# Recognizing a phage gp6-like connector protein with a nanobody

A surface that mixes charged and oily side chains asks two things of a binder: it must cover the hydrocarbon, and it must compensate any charge that it takes out of water. This was the problem posed by the phage gp6-like head-tail connector protein from Bacillus, whose largely helical site placed aspartates and lysines among leucines and isoleucines.

Target sequence, possibly one domain of the protein: MLEEVKRYLRIDGDEEDQDIESFINTAKQDLIDAGVNENRLVTDLGKTAIKIIVGSLYDGEESKLSKTLLNIITKLKYCGEAP

Starting nanobody (VHH): DVQLVESGGGLVQAGGSLRVSCAASGRTSRIPLMGWFRQAPGKEREFVAAISWSDESRYYADSVKGRFTISRDSAKNTVYLQMNSLKPEDTAVYYCAASRFVTEDLSLWELIVSYWGQGTQVTVSS

The two are predicted to dock like this:
């Protein structure tokens, strides 16, 4: 997951790897707290939500709920089939 | 984890006033949006009011604008809902809500609420 997030955010080098891992864990927990099933976080859609949230955390911002992120969370909660 | 505890509900006459409060405890350091929903018997839960923790922006459903006021006490991690000019249709269980996400479209906020209180009953008699 770390390298995928770094690629998405265009982050070079390894100096921030520990902080980025912490942001990834925070993003996962924020999604679980919002009612997303943990098994959905490994899907392509779940990883996209994590990347968006980590981007906000990396920039020092609140996890802002864009229209795109809201649609993704809604699909993760209500439209995804457990398998 | 965050626990939300509501208090201050009760019975009040139409035209009267009531204040409900919601105290947050636990991991409260990243809860940018708190507020209230209500649910009357046989109806869907509906948004009432919210307050942003970062800039104190306040949001209200059209049905309560001008009658209800949301406020906060950051030292106590507590949100208040002052309900004035109460009507029988305000009768409901009032639920405190908190989320880890900030949204500009509060009509959809319920979908991403992270924590709910147990609810407090507000009954407005004629």
């Amino acid at each position: 997951m770390l390298e995928e997030v770094k690629r998405y955010l265009r982050i070079d080098g390894d100096e921030e790897d520990q902080d980025i891992e912490s942001f990834i864990n925070t993003a996962k927990q924020d999604l679980i707290d919002a009612g997303v099933n943990e098994n959905r976080l490994v899907t392509d859609l779940g990883k996209t939500a994590i990347k968006i949230i980590v981007g906000s955390l990396y920039d020092g911002e609140e996890s802002k709920l864009s229209k795109t992120l809201l649609n993704i969370i809604t699909k993760l909660k209500y439209c995804g089939e457990a398998p | 984890d965050v626990q939300l505890v509501e208090s201050g509900g009760g019975l009040v006459q139409a035209g009267g006033s009531l204040r409900v409060s919601c105290a947050a405890s636990g991991r409260t350091s990243r809860i940018p949006l708190m507020g209230w929903f209500r649910q009357a018997p046989g109806k869907e839960r509906e948004f009432v009011a919210a307050i942003s923790w970062s800039d104190e922006s306040r949001y209200y459903a059209d049905s309560v604008k001008g009658r209800f006021t949301i406020s906060r006490d950051s030292a106590k991690n507590t949100v208040y809902l002052q309900m004035n000019s109460l009507k029988p249709e305000d009768t409901a269980v009032y639920y405190c809500a908190a989320s880890r996400f900030v949204t500009e479209d509060l009509s959809l906020w319920e979908l991403i609420v992270s924590y709910w209180g147990q609810g407090t009953q507000v009954t407005v008699s004629s």

Residues are numbered sequentially along each chain, without an antibody numbering scheme. All structures were models, and the effects on binding were predicted by scoring their interfaces, not measured.

The starting nanobody engaged the site mainly through CDR3. Its F101 lay among target D30, A34, I53, S63 and I73, while binder arginines paired with target D30 and D33. Each variant was made from, and compared with, the working design, the best found up to that point.

## P32A and F101E

Combining P32A in CDR1 with F101E in CDR3 gave a poorer predicted binder. The proline had touched target E62, and the phenylalanine had occupied a partly hydrophobic pocket. The variant could not be placed reliably. A carboxylate beside target D30 and I53 was a plausible liability, but the two mutations were not separated.

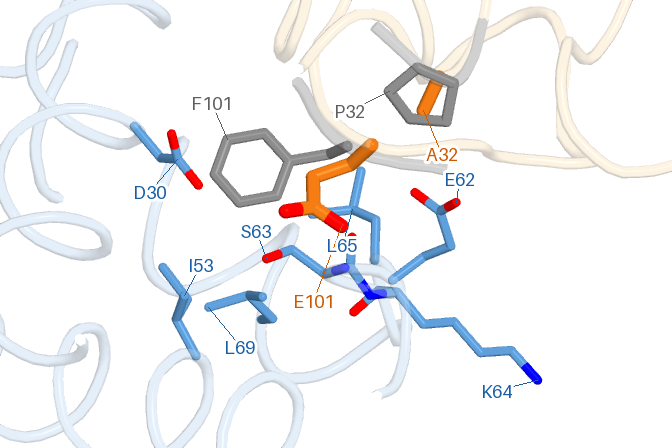
P32A and F101E laid onto the earlier pose near target D30, I53 and E62, with old side chains gray, new ones orange and target residues blue. Each close-up shows one of several predicted models, with close polar atoms joined by dashes; the description keeps to bonds found in a majority of the models.

## S114D

With S114D in CDR3, the design ranked worse. The serine had rested against target D33, so the mutation may have brought like charges together, although no dependable pose emerged to show this.

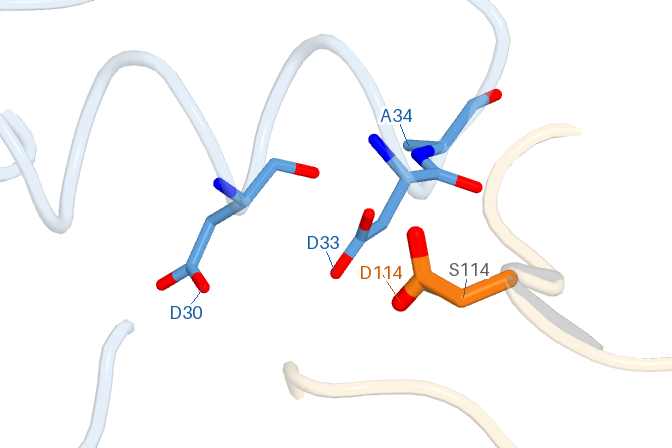
S114D laid onto the earlier pose beside target D30, D33 and A34.

## R30K

The CDR1 variant R30K was predicted to bind more weakly. The arginine had formed a salt bridge with target D30, and the lysine left the binding mode uncertain. Since the charge was conserved, the reach or hydrogen-bonding geometry of the guanidinium group probably mattered.

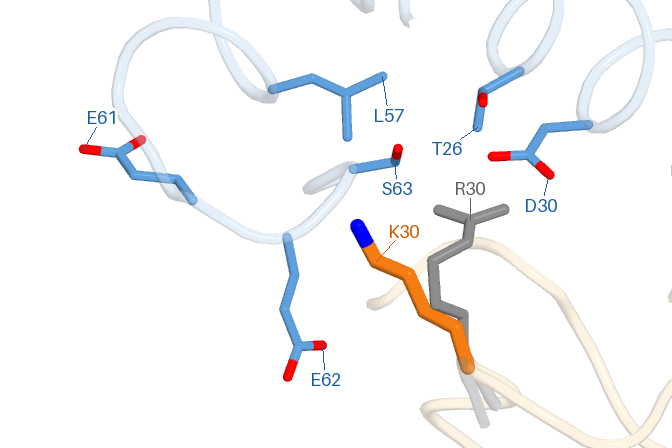
R30K near target D30, L57 and E62.

## V102D

V102D in CDR3 improved the modelled interface. The valine had touched target E62 and made backbone hydrogen bonds with S63 and L65. The aspartate kept the bond to L65 and lay against target K64, forming a salt bridge. Binder S52, D55 and Y59 also engaged that lysine, and this polar cluster apparently outweighed the lost contacts of binder F101 with S63 and T103 with L65. The variant became the working design.

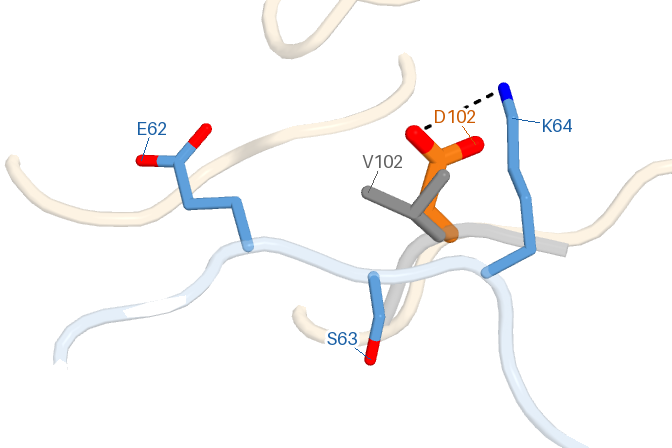
V102D beside target E62, S63 and K64.

## T103E

One position further along CDR3, T103E ranked worse. The threonine had only grazed target K64 and L65, and the glutamate yielded no reliable pose. Despite the nearby lysine, a charge may have been ill suited to a position so close to leucine side chains.

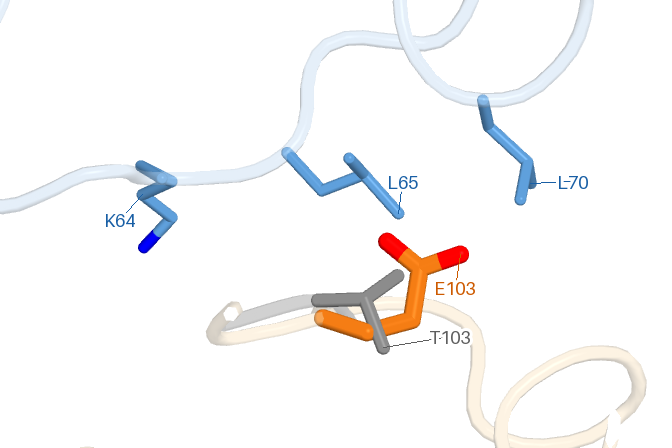
T103E near target K64, L65 and L70.

## S114K

S114K was a much poorer predicted binder. The serine had sat against target D33 and hydrogen-bonded to its backbone. Lysine offered a complementary charge, yet the complex could not be modelled with confidence, suggesting that size mattered more than charge here.

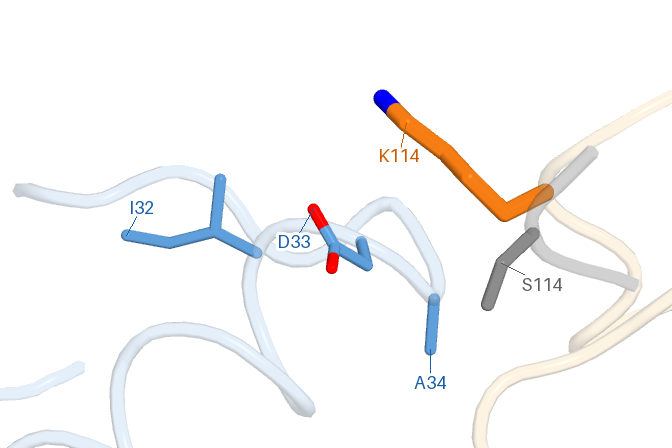
S114K near target I32, D33 and A34.

## F101L and S114N

The modelled interface deteriorated sharply with F101L and S114N together. Leucine reduced the surface available to target D30, A34, I53, L65 and I73, while asparagine enlarged the residue next to D33. No trustworthy pose resulted, and either mutation could have been responsible.

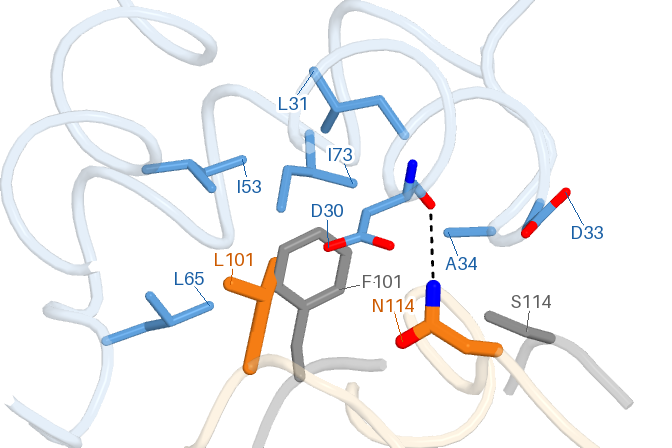
F101L and S114N near target D30, D33, A34, I53 and I73.

## F101Y

F101Y ranked far worse. The only addition was a hydroxyl on the ring that had lain against target I53, L65 and I73, but the pose became uncertain. The pocket may have offered no partner to repay the cost of stripping water from that group.

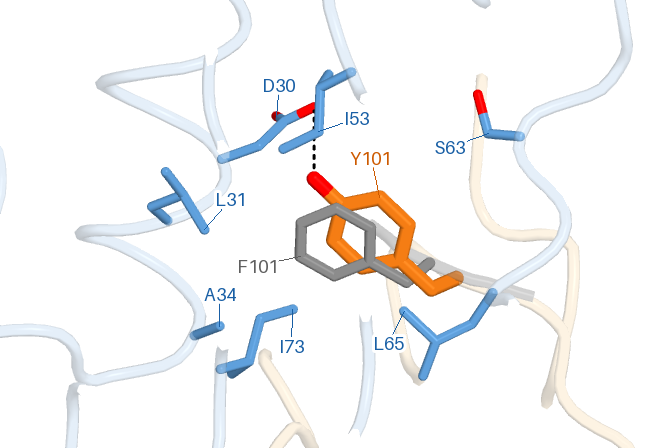
F101Y among target D30, A34, I53, L65 and I73.

## S52K and L111Q

A variant carrying S52K in CDR2 and L111Q in CDR3 was predicted to bind more weakly. Glutamine preserved the backbone hydrogen bond from position 111 to target K77. The new lysine, however, made no lasting contact where serine had bonded to target K64. Binder D55 and Y59 also released K64, and R100 lost its salt bridge to target D33. Repulsion between the lysines was a reasonable explanation, though neither mutation was tested alone.

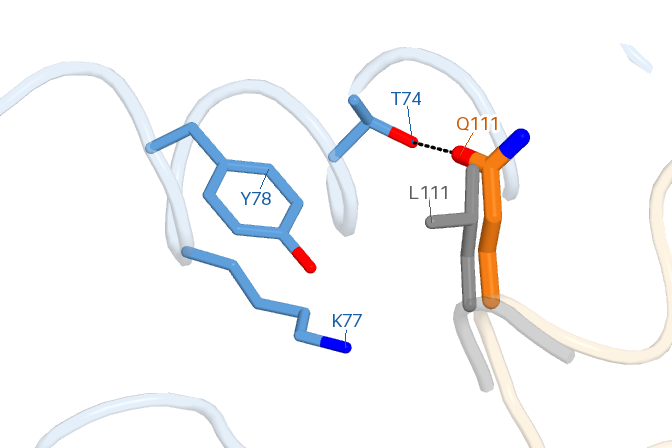
L111Q near target T74, K77 and Y78.

## I112D

Introducing I112D into CDR3 produced a far poorer predicted binder. The isoleucine had rested on target L70, and the aspartate variant had no well-defined placement. Exchanging hydrocarbon for a carboxylate probably removed favorable packing and added a desolvation penalty.

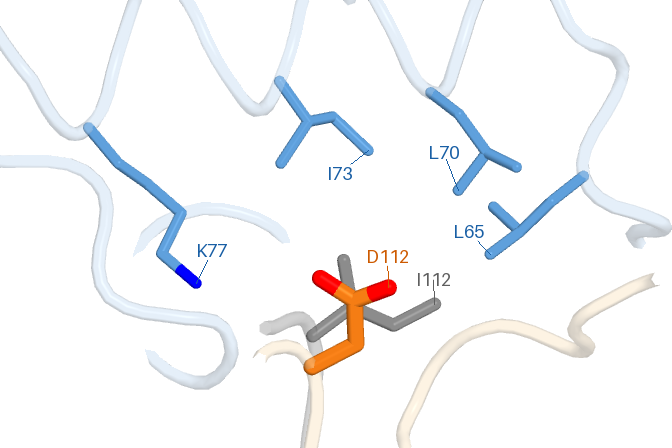
I112D near target L65, L70 and I73.

## F101W and L111I

The pair F101W and L111I ranked better. Tryptophan retained the contacts with target D30, A34, I53, L65 and I73 and extended to L69. Isoleucine kept the backbone bond to target K77 and reached L70, while binder I112 gained L65 and I73 and D102 gained a backbone bond to S63. Broader hydrophobic coverage seemed to compensate for binder S52, D55 and Y59 losing target K64. Both mutations were carried forward, their separate contributions unresolved by this comparison.

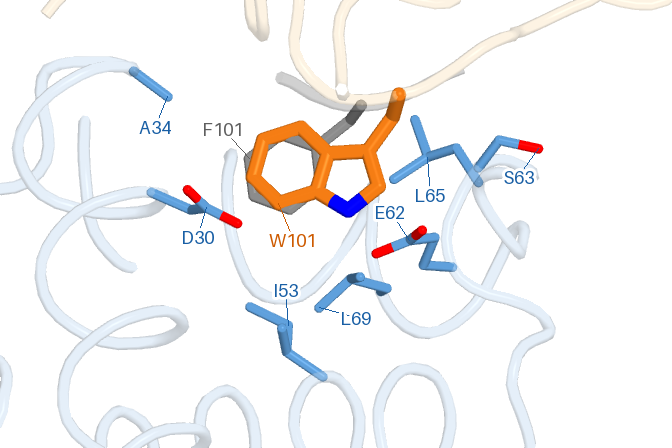
F101W among target D30, A34, I53, L65 and L69.

## T103I

With T103I, the nanobody was predicted to bind much more tightly. The threonine had made no persistent contact, whereas isoleucine lay against target L70. Binder D55 and Y59 returned to target K64, although W101 lost L69 and D102 lost its bond to S63. A branched hydrocarbon probably suited this leucine-rich edge and may have steadied the neighboring polar cluster. The mutation joined the working design.

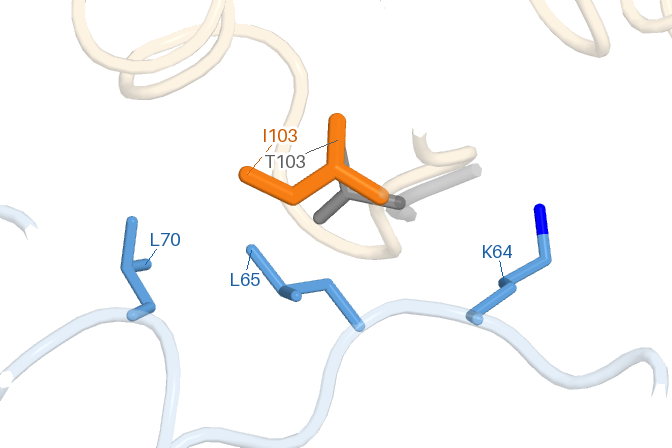
T103I near target K64, L65 and L70.

## L108H

L108H in CDR3 left the ranking essentially unchanged. Histidine touched target L70 as leucine had, and binder I111 picked up target T74. The position appeared to tolerate a more polar side chain, but with no advantage evident, leucine was kept.

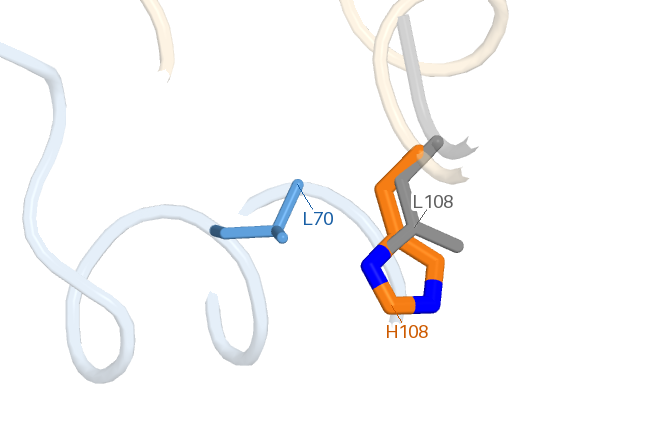
L108H beside target L70.

## D102V

The reversion D102V ranked worse. Valine made backbone bonds to target S63 and L65 but gave up the salt bridge to K64, which binder D55 and Y59 also lost. New contacts from binder P32 to S63 and I103 to L65 did not make up the difference, nor did relief of a like-charge approach between binder D1 and target D33. This supported a role for the aspartate in organizing the cluster around K64.

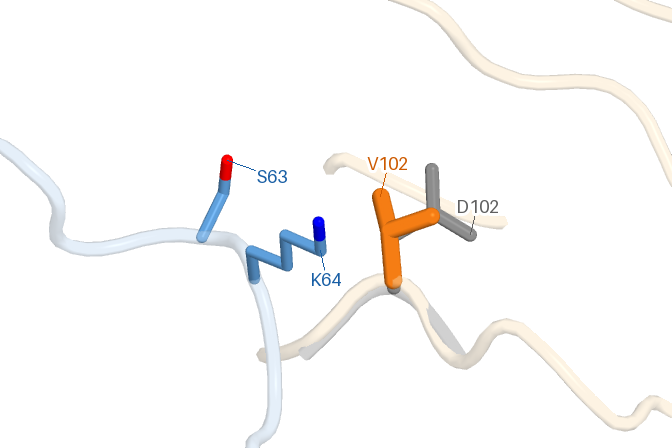
D102V beside target S63 and K64.

## Y115R

The modelled interface deteriorated greatly with Y115R in CDR3. Tyrosine had both lain against target D33 and hydrogen-bonded to it, and arginine replaced these contacts with a salt bridge. Binder W101 meanwhile lost target A34, and Y59 lost K64. An exposed ion pair, competing with water, was perhaps a poor substitute for the fit of the ring.

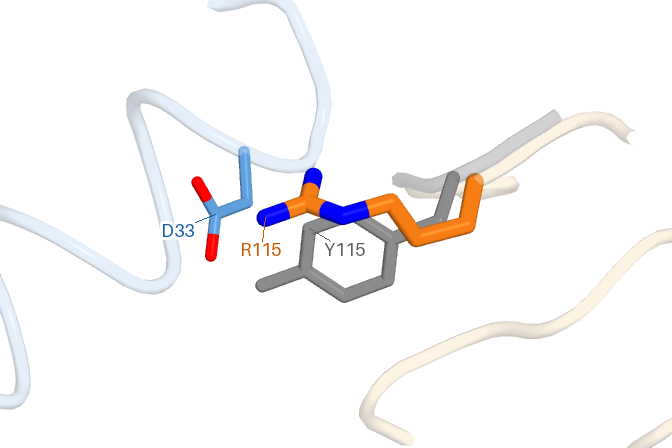
Y115R beside target D33.

## W101F

Restoring phenylalanine through W101F gave a poorer predicted binder. The smaller ring still touched target D30, I53, L65 and I73 but no longer reached L31 or A34, and binder R100 switched its salt bridge from D30 to D33. This comparison isolated the benefit of tryptophan, which probably filled the pocket more completely.

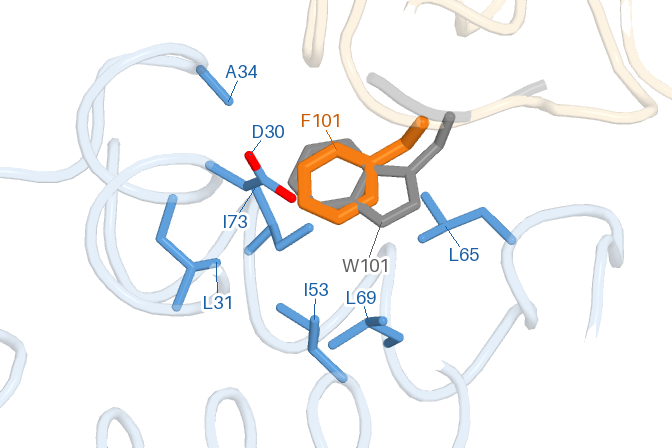
W101F among target D30, L31, A34, I53, L65 and I73.

## S114Y

S114Y ranked far worse. Tyrosine extended the serine's contact with target D33 to A34 and G35, and binder W101 regained L69, but D55 and D102 both lost their salt bridges to target K64. The bulky ring may have shifted the nanobody, adding local contact at the expense of interactions elsewhere.

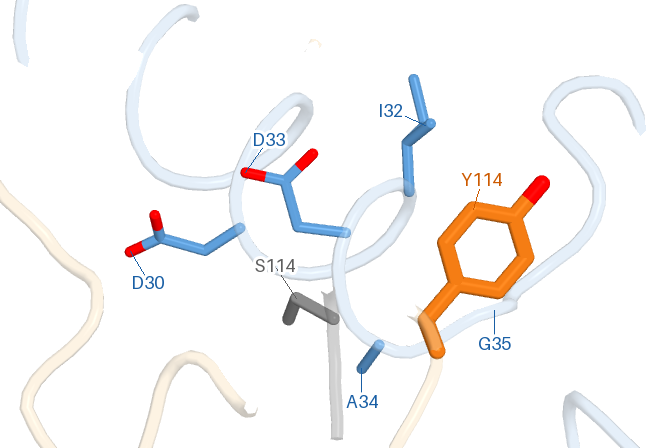
S114Y near target D33, A34 and G35.

## S114D in the I103 background

Made in the current working design, S114D was predicted to bind much more weakly. Serine had again lain against target D33, and aspartate again left the pose unresolved. Repulsion may have contributed, but the feature shared by every replacement here was a side chain larger than serine.

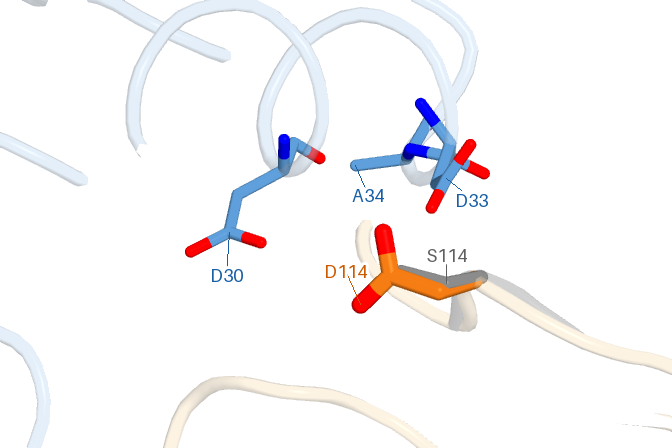
S114D laid onto the earlier pose near target D30, D33 and A34.

## E104G

E104G in CDR3 ranked worse. Glutamate had lain along target K64, whereas glycine made no consistent contact. Binder D55, Y59 and D102 all lost their polar interactions with that lysine, although P32 and D102 gained contacts with target S63. The glutamate may have helped hold K64 in place, or glycine may have loosened the loop.

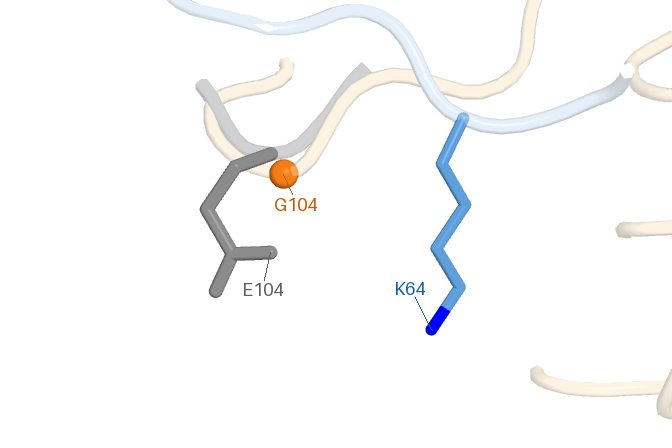
E104G beside target K64.

## The resulting design

The best design overall was the one reached with T103I, carrying F101W, V102D, T103I and L111I. It ranked far better than the starting nanobody, and its interface was predicted with moderate confidence.

Final sequence: DVQLVESGGGLVQAGGSLRVSCAASGRTSRIPLMGWFRQAPGKEREFVAAISWSDESRYYADSVKGRFTISRDSAKNTVYLQMNSLKPEDTAVYYCAASRWDIEDLSLWEIIVSYWGQGTQVTVSS

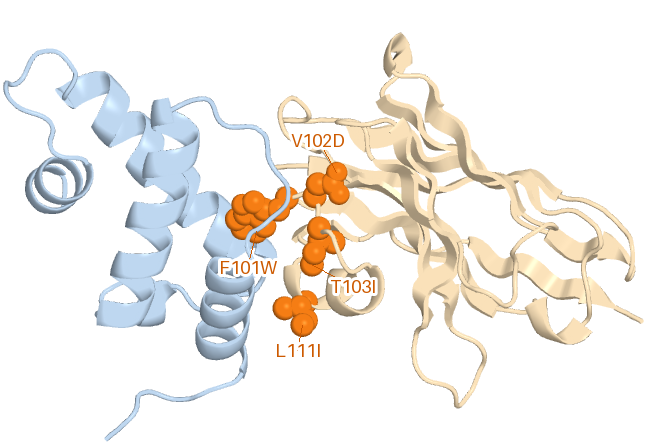
The final complex, with the target pale blue, the binder pale orange and the side chains that differ from the start as orange spheres.

## What the target asked of a binder

The predictions favored a hydrophobic core with specific polar partners around it. Binder position 101 did best with tryptophan, spanning target D30, L31, A34, I53, L65 and I73. Phenylalanine was less favorable, and tyrosine was strongly disfavored. Branched hydrocarbons at 103 and 112 covered target L65, L70 and I73, and acids at either position were penalized. Position 108 accepted leucine or histidine, while 111 kept its backbone bond to target K77 through changes of side chain.

At the target's loop, the models preferred binder D102 paired with K64 and backbone-bonded to L65, supported by D55, Y59 and E104. On the acidic helix, they favored arginine at binder position 30 opposite target D30, with R100 alongside, and a small serine at 114 and tyrosine at 115 against D33. The changes they argued against were bulk at 114, charge on the hydrophobic patch, disruption of the K64 cluster, and trading a well-fitted side chain for one that offered only a complementary charge.